Student: The target is a DUF3303 domain-containing protein from an unclassified Streptomyces.

Target sequence: MRTLMTVQIDSAAGSRAVESGAMQQTLEHLVQQIEPEAAFFSPVDGLRTAFFLFDLKDPSDLPRLVEPAFRDFNARVHLTPAMNLDDLRAGMQKLGKA

Starting antibody: VH: QVQLVQSGAEVKKPGASVKVSCKASGYIAPLYKMHWVRQAPGQGLEYMGWIIASSGNINYAQKFQGRVTMTRDTSISTVYMEVRRLRSDDTAVYYCATILRSLSVWGQGTLVTVSS VL: DIVMTQSPSSLSASVGDRVTITCRASQNIGDDLHWYQHEPGKAPKLLIYAADNLKGGVTSRFSGSGSGTDFTLTISTLQPEDFATYYCLQRKSDIFTFGGGTKVDIK

A model of the two together, with the target as the first chain:
Amino acid sequence: MRTLMTVQIDSAAGSRAVESGAMQQTLEHLVQQIEPEAAFFSPVDGLRTAFFLFDLKDPSDLPRLVEPAFRDFNARVHLTPAMNLDDLRAGMQKLGKA
Amino acid sequence: QVQLVQSGAEVKKPGASVKVSCKASGYIAPLYKMHWVRQAPGQGLEYMGWIIASSGNINYAQKFQGRVTMTRDTSISTVYMEVRRLRSDDTAVYYCATILRSLSVWGQGTLVTVSS
Amino acid sequence: DIVMTQSPSSLSASVGDRVTITCRASQNIGDDLHWYQHEPGKAPKLLIYAADNLKGGVTSRFSGSGSGTDFTLTISTLQPEDFATYYCLQRKSDIFTFGGGTKVDIK
């Protein structure tokens, strides 16, 4: 299932990670585990924030996927189902058939 | 989001080396594993290994250990794959690819011909 | 490296036929088995990921099944555009491996 993960990095933890080089290492590890089709980085609410669009195969994968963000970034993590345009068109067709 | 463009075809003699480039577009590309795959004429797809451009981390398939070197130049968003001590059976189309669970993006392929 | 044994290596079939291709892994790979279609001169195309998930935009004539060591790709009603070579790919290990391929020819 296509899923949007938002990782909002704690300000103090993020600053320590940048200074130590751990930011790059943790982000690389997250990308290797998540295998996102798209990723974006922007400050949100004054916090360094990562957005990963990926395929969540099974809810039991969540601890492995999110734990590095909790441990290394003291992050707030949000997960929501997401649609690209093709998914949305397919959903709208299903509504028309109902 | 990622597009991969490879260097042009090459003709080499046995014993020479070849270095194929793969330029990646897209902000996240340096964090992905960039995989290398080849196909010799009349043969199947053969996996060679991967490199992560951001860290320089690499891993080679056992068959290619000792003859293949993967490197990167992050300033131009490019990874390289070099095969040394070329033999005629190294003639193949070489692909770079991002190979994700539910998505893959492939370069256009680079024909390397090894002939006496 | 995990060895992927794919069979048959080639087959001849007519439009409308049901085609079945198998892959066997040398060790348990769970469901981390993926099917690709490859036409000469084009990049490989992902059809089925994680054993049985149809890639978005791929025709429902393709289906996958299996887990552990034994996997199957099925084409329910072969069409002219389906004459290509098919590969399984395991991604369970850090080093991926392809099956030997199955060439599907007309007749």

Tutor: All the structures and binding outcomes we discuss are computed predictions rather than measurements.

Student: Numbering sequentially along each chain, what does heavy P30H+S54N do?

Tutor: Predicted affinity increases, and this variant becomes the current lead. In CDR-H1, heavy Pro30 has no steady contact, whereas His30 hydrogen-bonds to target Gln24. In CDR-H2, heavy Asn54 keeps the serine's hydrogen bond to target Glu28 but loses its backbone bond to Gln24. Histidine's polar ring plausibly suits the glutamine amide, though the substitutions arrive together and neither can take sole credit.

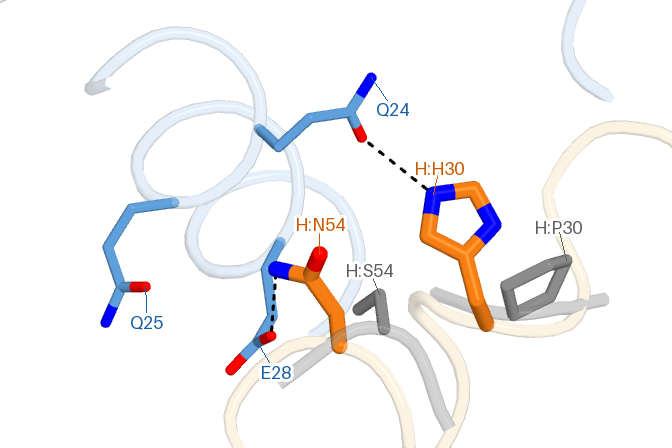
Heavy P30H+S54N beside target Gln24, Gln25 and Glu28, with old side chains gray, new ones orange and target residues blue. The close-ups each come from a single predicted structure, whose polar contacts are dashed; some don't hold up in repeat predictions, and the text doesn't count them.

Student: What about heavy H30Y+N54S?

Tutor: It is inferior by the score. Heavy Tyr30 only grazes target Gln24, losing histidine's hydrogen bond. Heavy Ser54 packs against Gln24, restores the backbone bond to it and still bonds to target Glu28, while heavy Leu100 gains contact with target Glu35. These gains apparently fail to compensate, so His30 and Asn54 stay.

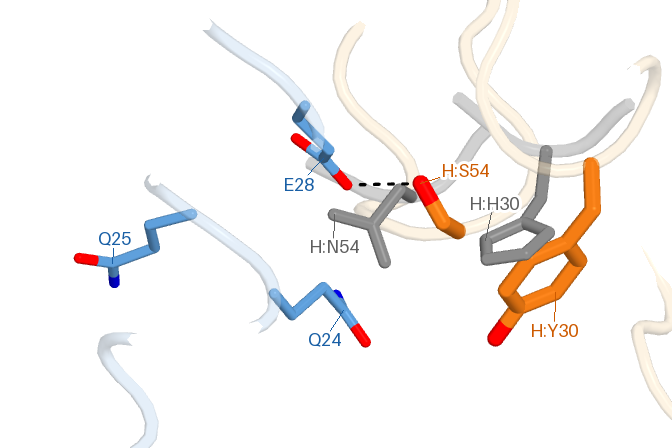
Heavy H30Y+N54S with target Gln24, Gln25 and Glu28.

Student: And heavy Y32L+N54T?

Tutor: That is expected to be a weaker binder than the current lead. Heavy Tyr32, in CDR-H1, rests against target Val31 and Pro36 and hydrogen-bonds to the Pro36 backbone. Leucine has no polar tip and retains only the Val31 contact. Heavy Thr54 bonds to target Gln24 and Glu28 much as serine does, and heavy Ile28 and Leu100 pick up some packing. The lost bond to Pro36 is a plausible cost, but it isn't isolated here.

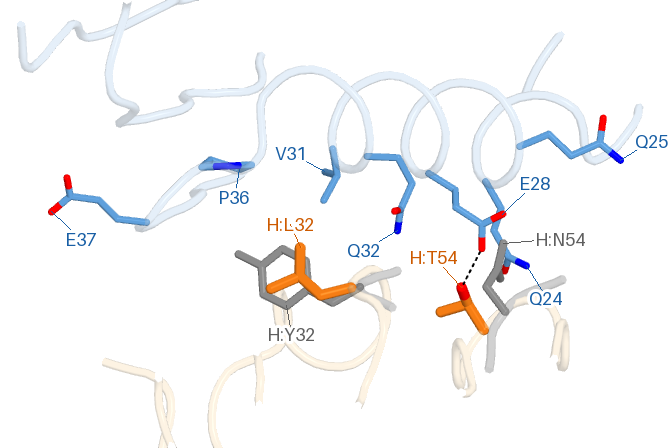
Heavy Y32L+N54T near target Gln24, Glu28, Val31 and Pro36.

Student: How does heavy S55R+R101K fare?

Tutor: Predicted affinity decreases sharply, and no reliable bound structure emerges. In the lead, heavy Ser55 of CDR-H2 hydrogen-bonds to target Glu28 through side chain and backbone. Heavy Arg101 of CDR-H3 forms a salt bridge with target Asp55, lies against Lys57 and bonds to Glu35 through its own backbone. Arginine may be too bulky at 55 despite its complementary charge, or lysine may replace Arg101 poorly.

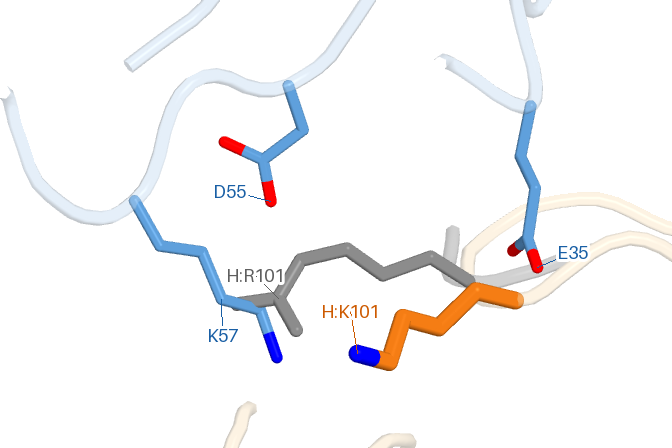
Heavy R101K with target Glu35, Asp55 and Lys57.

Student: What happens with heavy Y32R alone?

Tutor: It is superior by the score and becomes the current lead. Heavy Arg32 gives up tyrosine's packing on target Val31 and Pro36 but preserves the hydrogen bond to the Pro36 backbone, and heavy Leu100 gains contact with target Glu35. I infer that a long donor reaching that carbonyl matters more than an aromatic ring. Positive charge may also suit the neighboring target Glu35 and Glu37, although Arg32 shows no salt bridge.

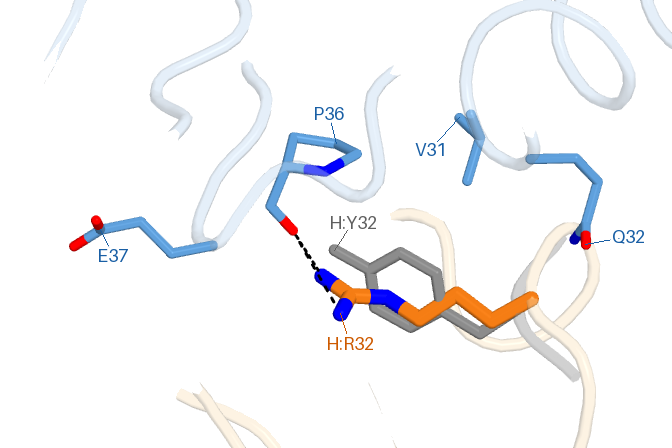
Heavy Y32R beside target Val31, Gln32, Pro36 and Glu37.

Student: Suppose we combine heavy L31M+I52L+N57K with light R91G?

Tutor: The result is expected to be a much weaker binder, with no dependable pose. In the lead, heavy Leu31 sits against target Leu27, Glu28 and Val31, heavy Ile52 against Glu28 and Gln32, and heavy Asn57 just brushes Glu28. Light Arg91, in CDR-L3, makes a salt bridge with target Glu35, which glycine cannot do. Losing that charge pair or reshaping the helix contacts could each be responsible.

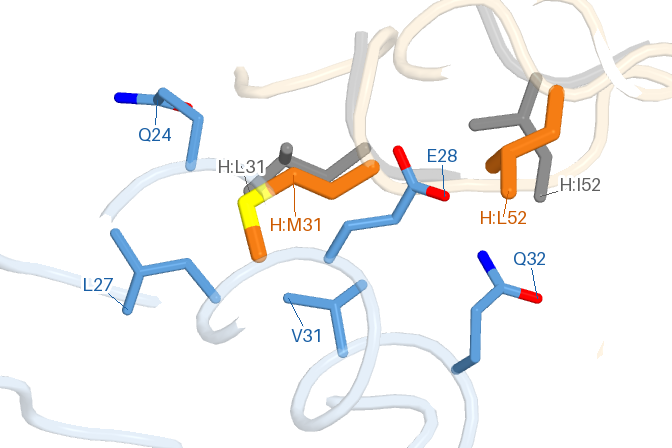
Heavy L31M+I52L laid onto the earlier design's pose, near target Leu27, Glu28, Val31 and Gln32.

Student: What does heavy N54S+R101K give?

Tutor: Predicted affinity decreases. Heavy Lys101 keeps the backbone bond to target Glu35 but loses the salt bridge to Asp55, suggesting that arginine's reach and broad guanidinium matter beyond its charge. Heavy Ser54 again engages target Gln24 and Glu28, yet heavy Ser55 loses its backbone bond to Glu28, and heavy Ile28 and Ile52 lose some packing. Either substitution could contribute.

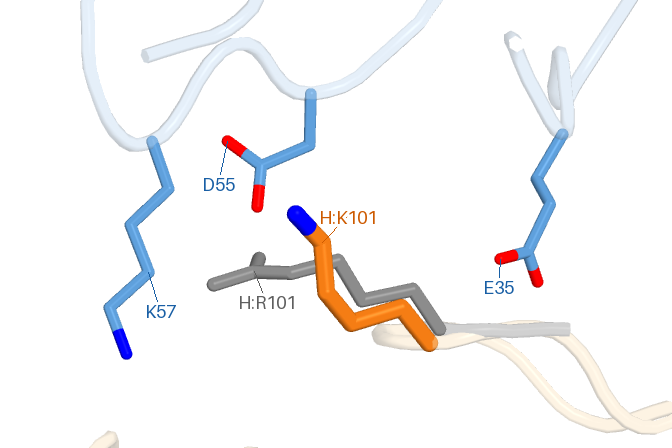
Heavy R101K with target Glu35, Asp55 and Lys57.

Student: How about heavy L100G+S102T+L103I with light D32Y?

Tutor: That is far superior by the score, and all these substitutions carry forward in the current lead. In CDR-H3, heavy Gly100 and Ile103 only skim target Glu35 and Glu37, where the leucines packed, while heavy Thr102 settles against target Asp55, which serine hardly reached. Light position 32, in CDR-L1, has no steady contact before or after. Elsewhere, heavy Arg101 gains packing on target Glu35, heavy Tyr27 on Phe41 and heavy Gln1 on Ala38. Less bulk at 100 may let the loop seat better, but no substitution is isolated.

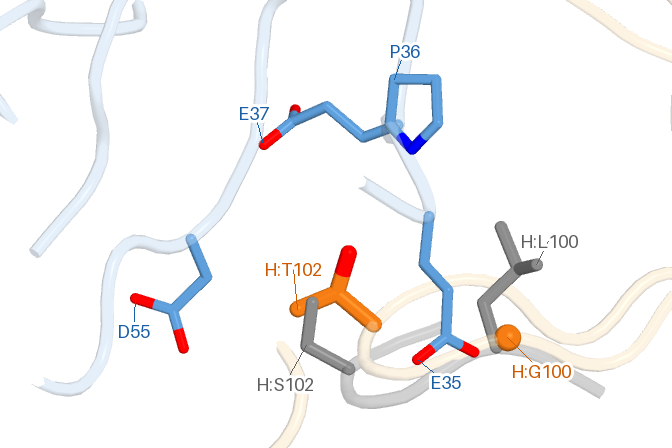
Heavy L100G+S102T with target Glu35, Pro36, Glu37 and Asp55.

Student: And heavy S55A+N57I+T102S+I103N?

Tutor: It is expected to bind much more weakly, and in a different pose. Heavy Ala55 lacks the hydroxyl that bonded to target Glu28 and merely brushes Gln32. Heavy Ile57 and Asn103 have no steady partners, and heavy Ser102 leaves target Asp55 to hydrogen-bond with Arg2 and Asn84. Those bonds belong to the shifted arrangement, so they don't show that serine improves the original site.

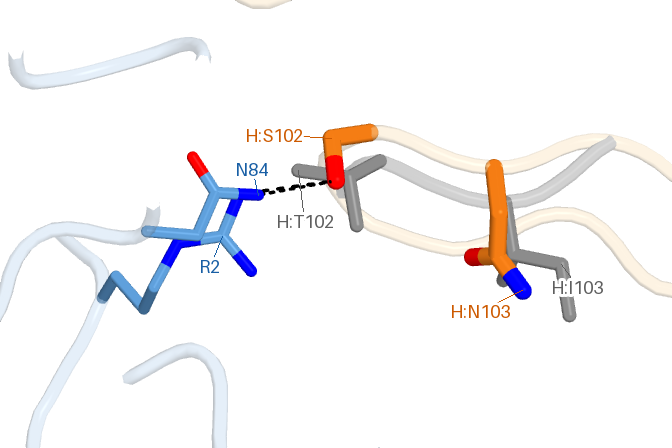
Heavy T102S+I103N near target Arg2 and Asn84, with the old binder laid onto the new pose.

Student: What about heavy S55L by itself?

Tutor: Predicted affinity decreases steeply, leaving no trustworthy pose. Leucine cannot replace the hydrogen bond from heavy Ser55's hydroxyl to target Glu28, and it would put greasy bulk beside a carboxylate. This single substitution suggests that the position needs a small donor, which also fits the arginine and alanine variants.

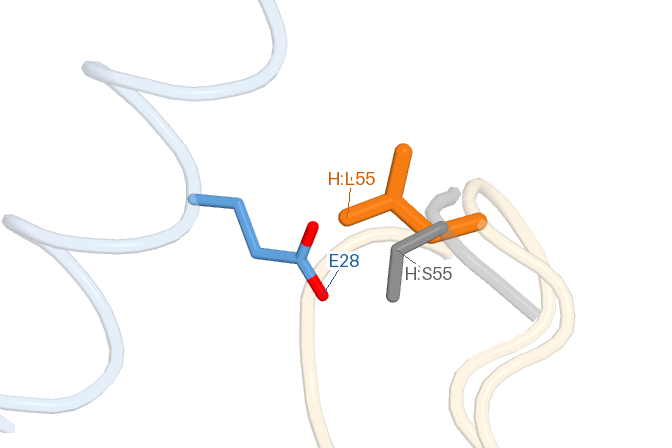
Heavy S55L beside target Glu28.

Student: How does heavy I52L+S55D compare?

Tutor: It is far inferior by the score. Heavy Asp55 brings a negative charge close to target Glu28, replacing hydrogen bonds with likely repulsion. Heavy Leu52 still touches Glu28 but loses Gln32. Farther away, heavy His30 loses its bond to target Gln24, and heavy Gln1 and Tyr27 lose contact with target Ala38 and Phe40. The like charges are the clearest suspect, though Leu52 may add to the cost.

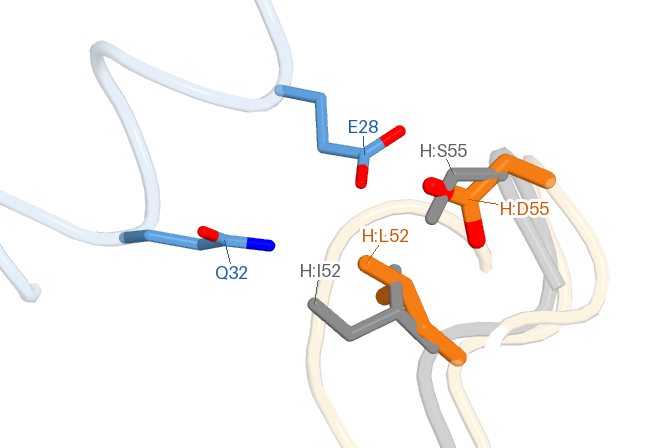
Heavy I52L+S55D with target Glu28 and Gln32.

Student: What is the effect of heavy G100K?

Tutor: It is expected to be a far weaker binder, and its placement becomes uncertain. Heavy Gly100 lies at the edge of contact with target Glu35, so lysine might seem a natural partner. A nearby opposite charge is evidently not enough. The loop may need glycine's small size or backbone freedom to sit as it does in the lead.

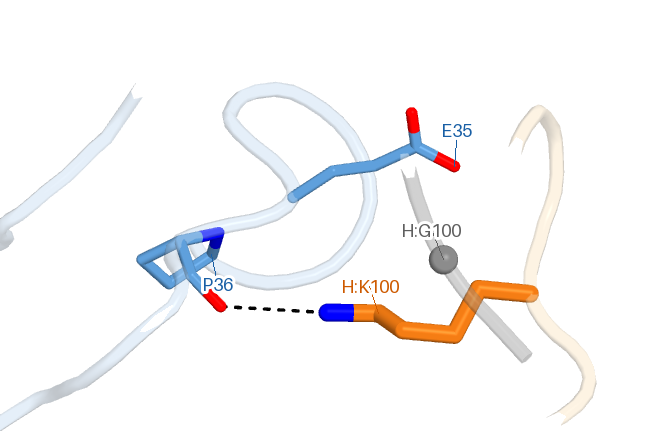
Heavy G100K near target Glu35 and Pro36.

Student: And heavy L31P?

Tutor: Predicted affinity decreases greatly, with no convincing complex. Heavy Leu31 covers target Leu27, Glu28 and Val31 while its backbone hydrogen-bonds to Gln32. Proline is shorter, restricts the backbone and has no amide hydrogen, so it probably sacrifices hydrophobic packing and disturbs the shape of CDR-H1.

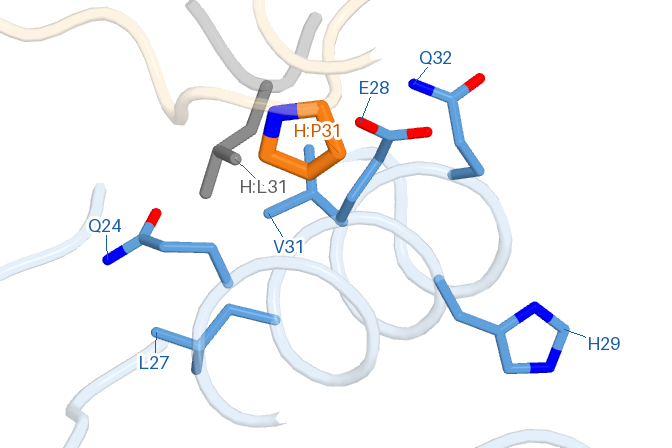
Heavy L31P laid onto the earlier design's pose, near target Leu27, Glu28, Val31 and Gln32.

Student: What does heavy Y27F do?

Tutor: Predicted affinity is essentially unchanged, so the current lead keeps tyrosine. Heavy Tyr27, in CDR-H1, lies along target Ala39, Phe40 and Phe41. Phenylalanine retains only Phe40, and heavy Gln1 loses target Ala38. The hydroxyl seems dispensable, and an aromatic ring against this hydrophobic strand may be sufficient.

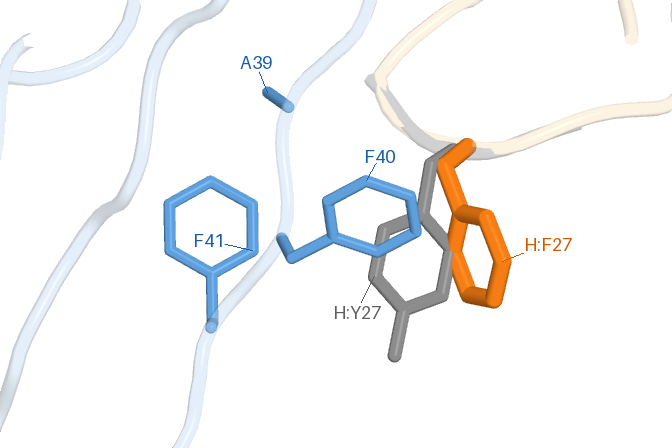
Heavy Y27F against target Ala39, Phe40 and Phe41.

Student: How about heavy R32H?

Tutor: That variant is inferior by the score. Heavy His32 packs against target Val31 but loses the hydrogen bond to the Pro36 backbone, presumably because it is too short. This fits the other residues at this position: tyrosine and arginine reach that carbonyl, while leucine and histidine contact only Val31.

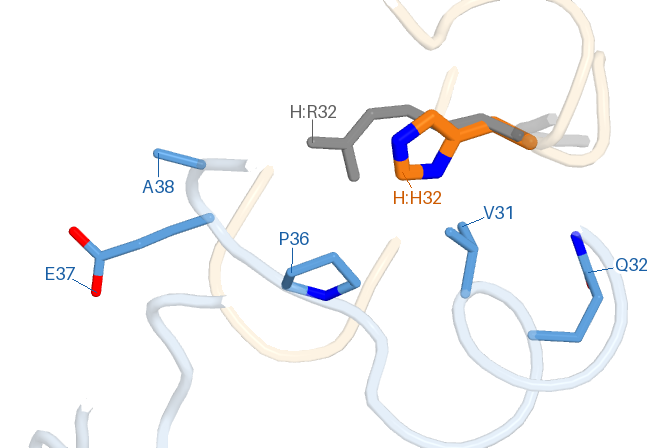
Heavy R32H near target Val31, Pro36 and Glu37.

Student: What comes of heavy N54S+G100L?

Tutor: It is expected to be a much weaker binder. Heavy Ser54 regains its contacts with target Gln24 and keeps the Glu28 bond, and heavy Leu100 packs on Glu35 again. Heavy Arg32 and Ile103 also gain contacts with target Glu37. However, heavy His30 loses target Gln24, heavy Ile28 loses Val31 and heavy Gln1 loses Ala38. Bulk at 100 may displace CDR-H1, consistent with the lysine result, but Ser54 could share the blame.

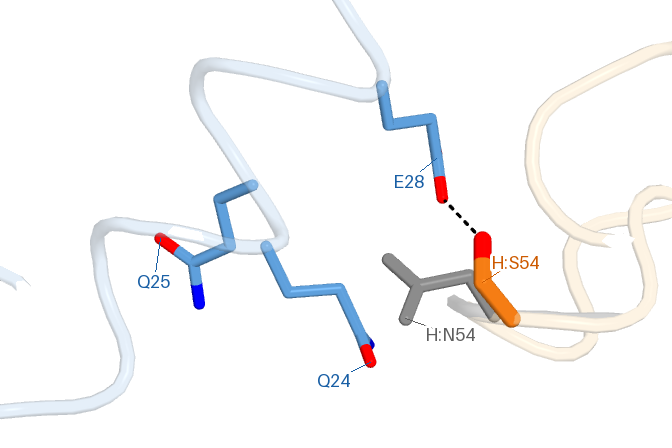
Heavy N54S with target Gln24, Gln25 and Glu28.

Student: And heavy L31Y+R101Y?

Tutor: It is far inferior by the score, and the pose changes. Heavy Tyr31 touches target Val31 and Gln32 but loses Leu27, Glu28 and the backbone bond. Heavy Tyr101 packs on target Met1, Arg2 and Asp55, without the salt bridge or the Glu35 bond. An oversized ring at 31 and the missing charge at 101 are both plausible causes.

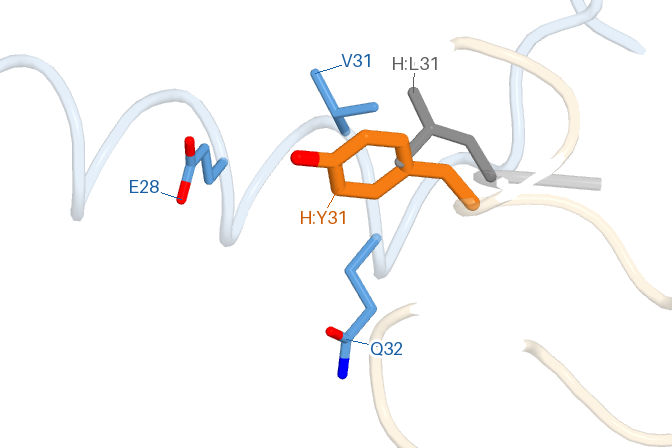
Heavy L31Y near target Glu28, Val31 and Gln32, with the old binder laid onto the new pose.

Student: Which design is best overall?

Tutor: The one with heavy P30H+Y32R+S54N+L100G+S102T+L103I and light D32Y. It is far superior to the start by the score, and its interface is predicted with confidence.

Its sequence is: VH: QVQLVQSGAEVKKPGASVKVSCKASGYIAHLRKMHWVRQAPGQGLEYMGWIIANSGNINYAQKFQGRVTMTRDTSISTVYMEVRRLRSDDTAVYYCATIGRTISVWGQGTLVTVSS VL: DIVMTQSPSSLSASVGDRVTITCRASQNIGDYLHWYQHEPGKAPKLLIYAADNLKGGVTSRFSGSGSGTDFTLTISTLQPEDFATYYCLQRKSDIFTFGGGTKVDIK

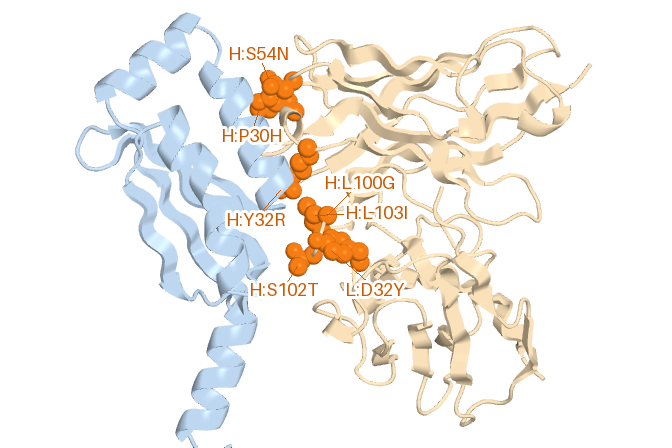
The whole final complex, with the target pale blue, the binder pale orange and side chains that differ from the start as orange spheres.

Student: So what does this target want from a binder?

Tutor: Along the target helix, the predictions favor hydrogen-bond donors around a hydrophobic center. Heavy His30 meets Gln24, heavy Asn54 and the small Ser55 meet Glu28, and heavy Leu31 covers Leu27 and Val31, with heavy Ile52 against Glu28 and Gln32. The target strand from Ala39 to Phe41 takes heavy Ile28 and an aromatic ring at heavy 27.

Around the acidic patch, they favor long, positive donors: heavy Arg32 for the target's Pro36 backbone, heavy Arg101 for Asp55 and light Arg91 for Glu35. Light Asp31 pairs with target Lys57, and heavy Gly100 and Thr102 flank Arg101. Support is firmest at heavy 31, 32, 55 and 100, where single substitutions shift the outcome.

The predictions argue against bulk or negative charge at heavy 55, proline at 31, short side chains at 32, large ones at 100 and, less directly, replacing Arg101.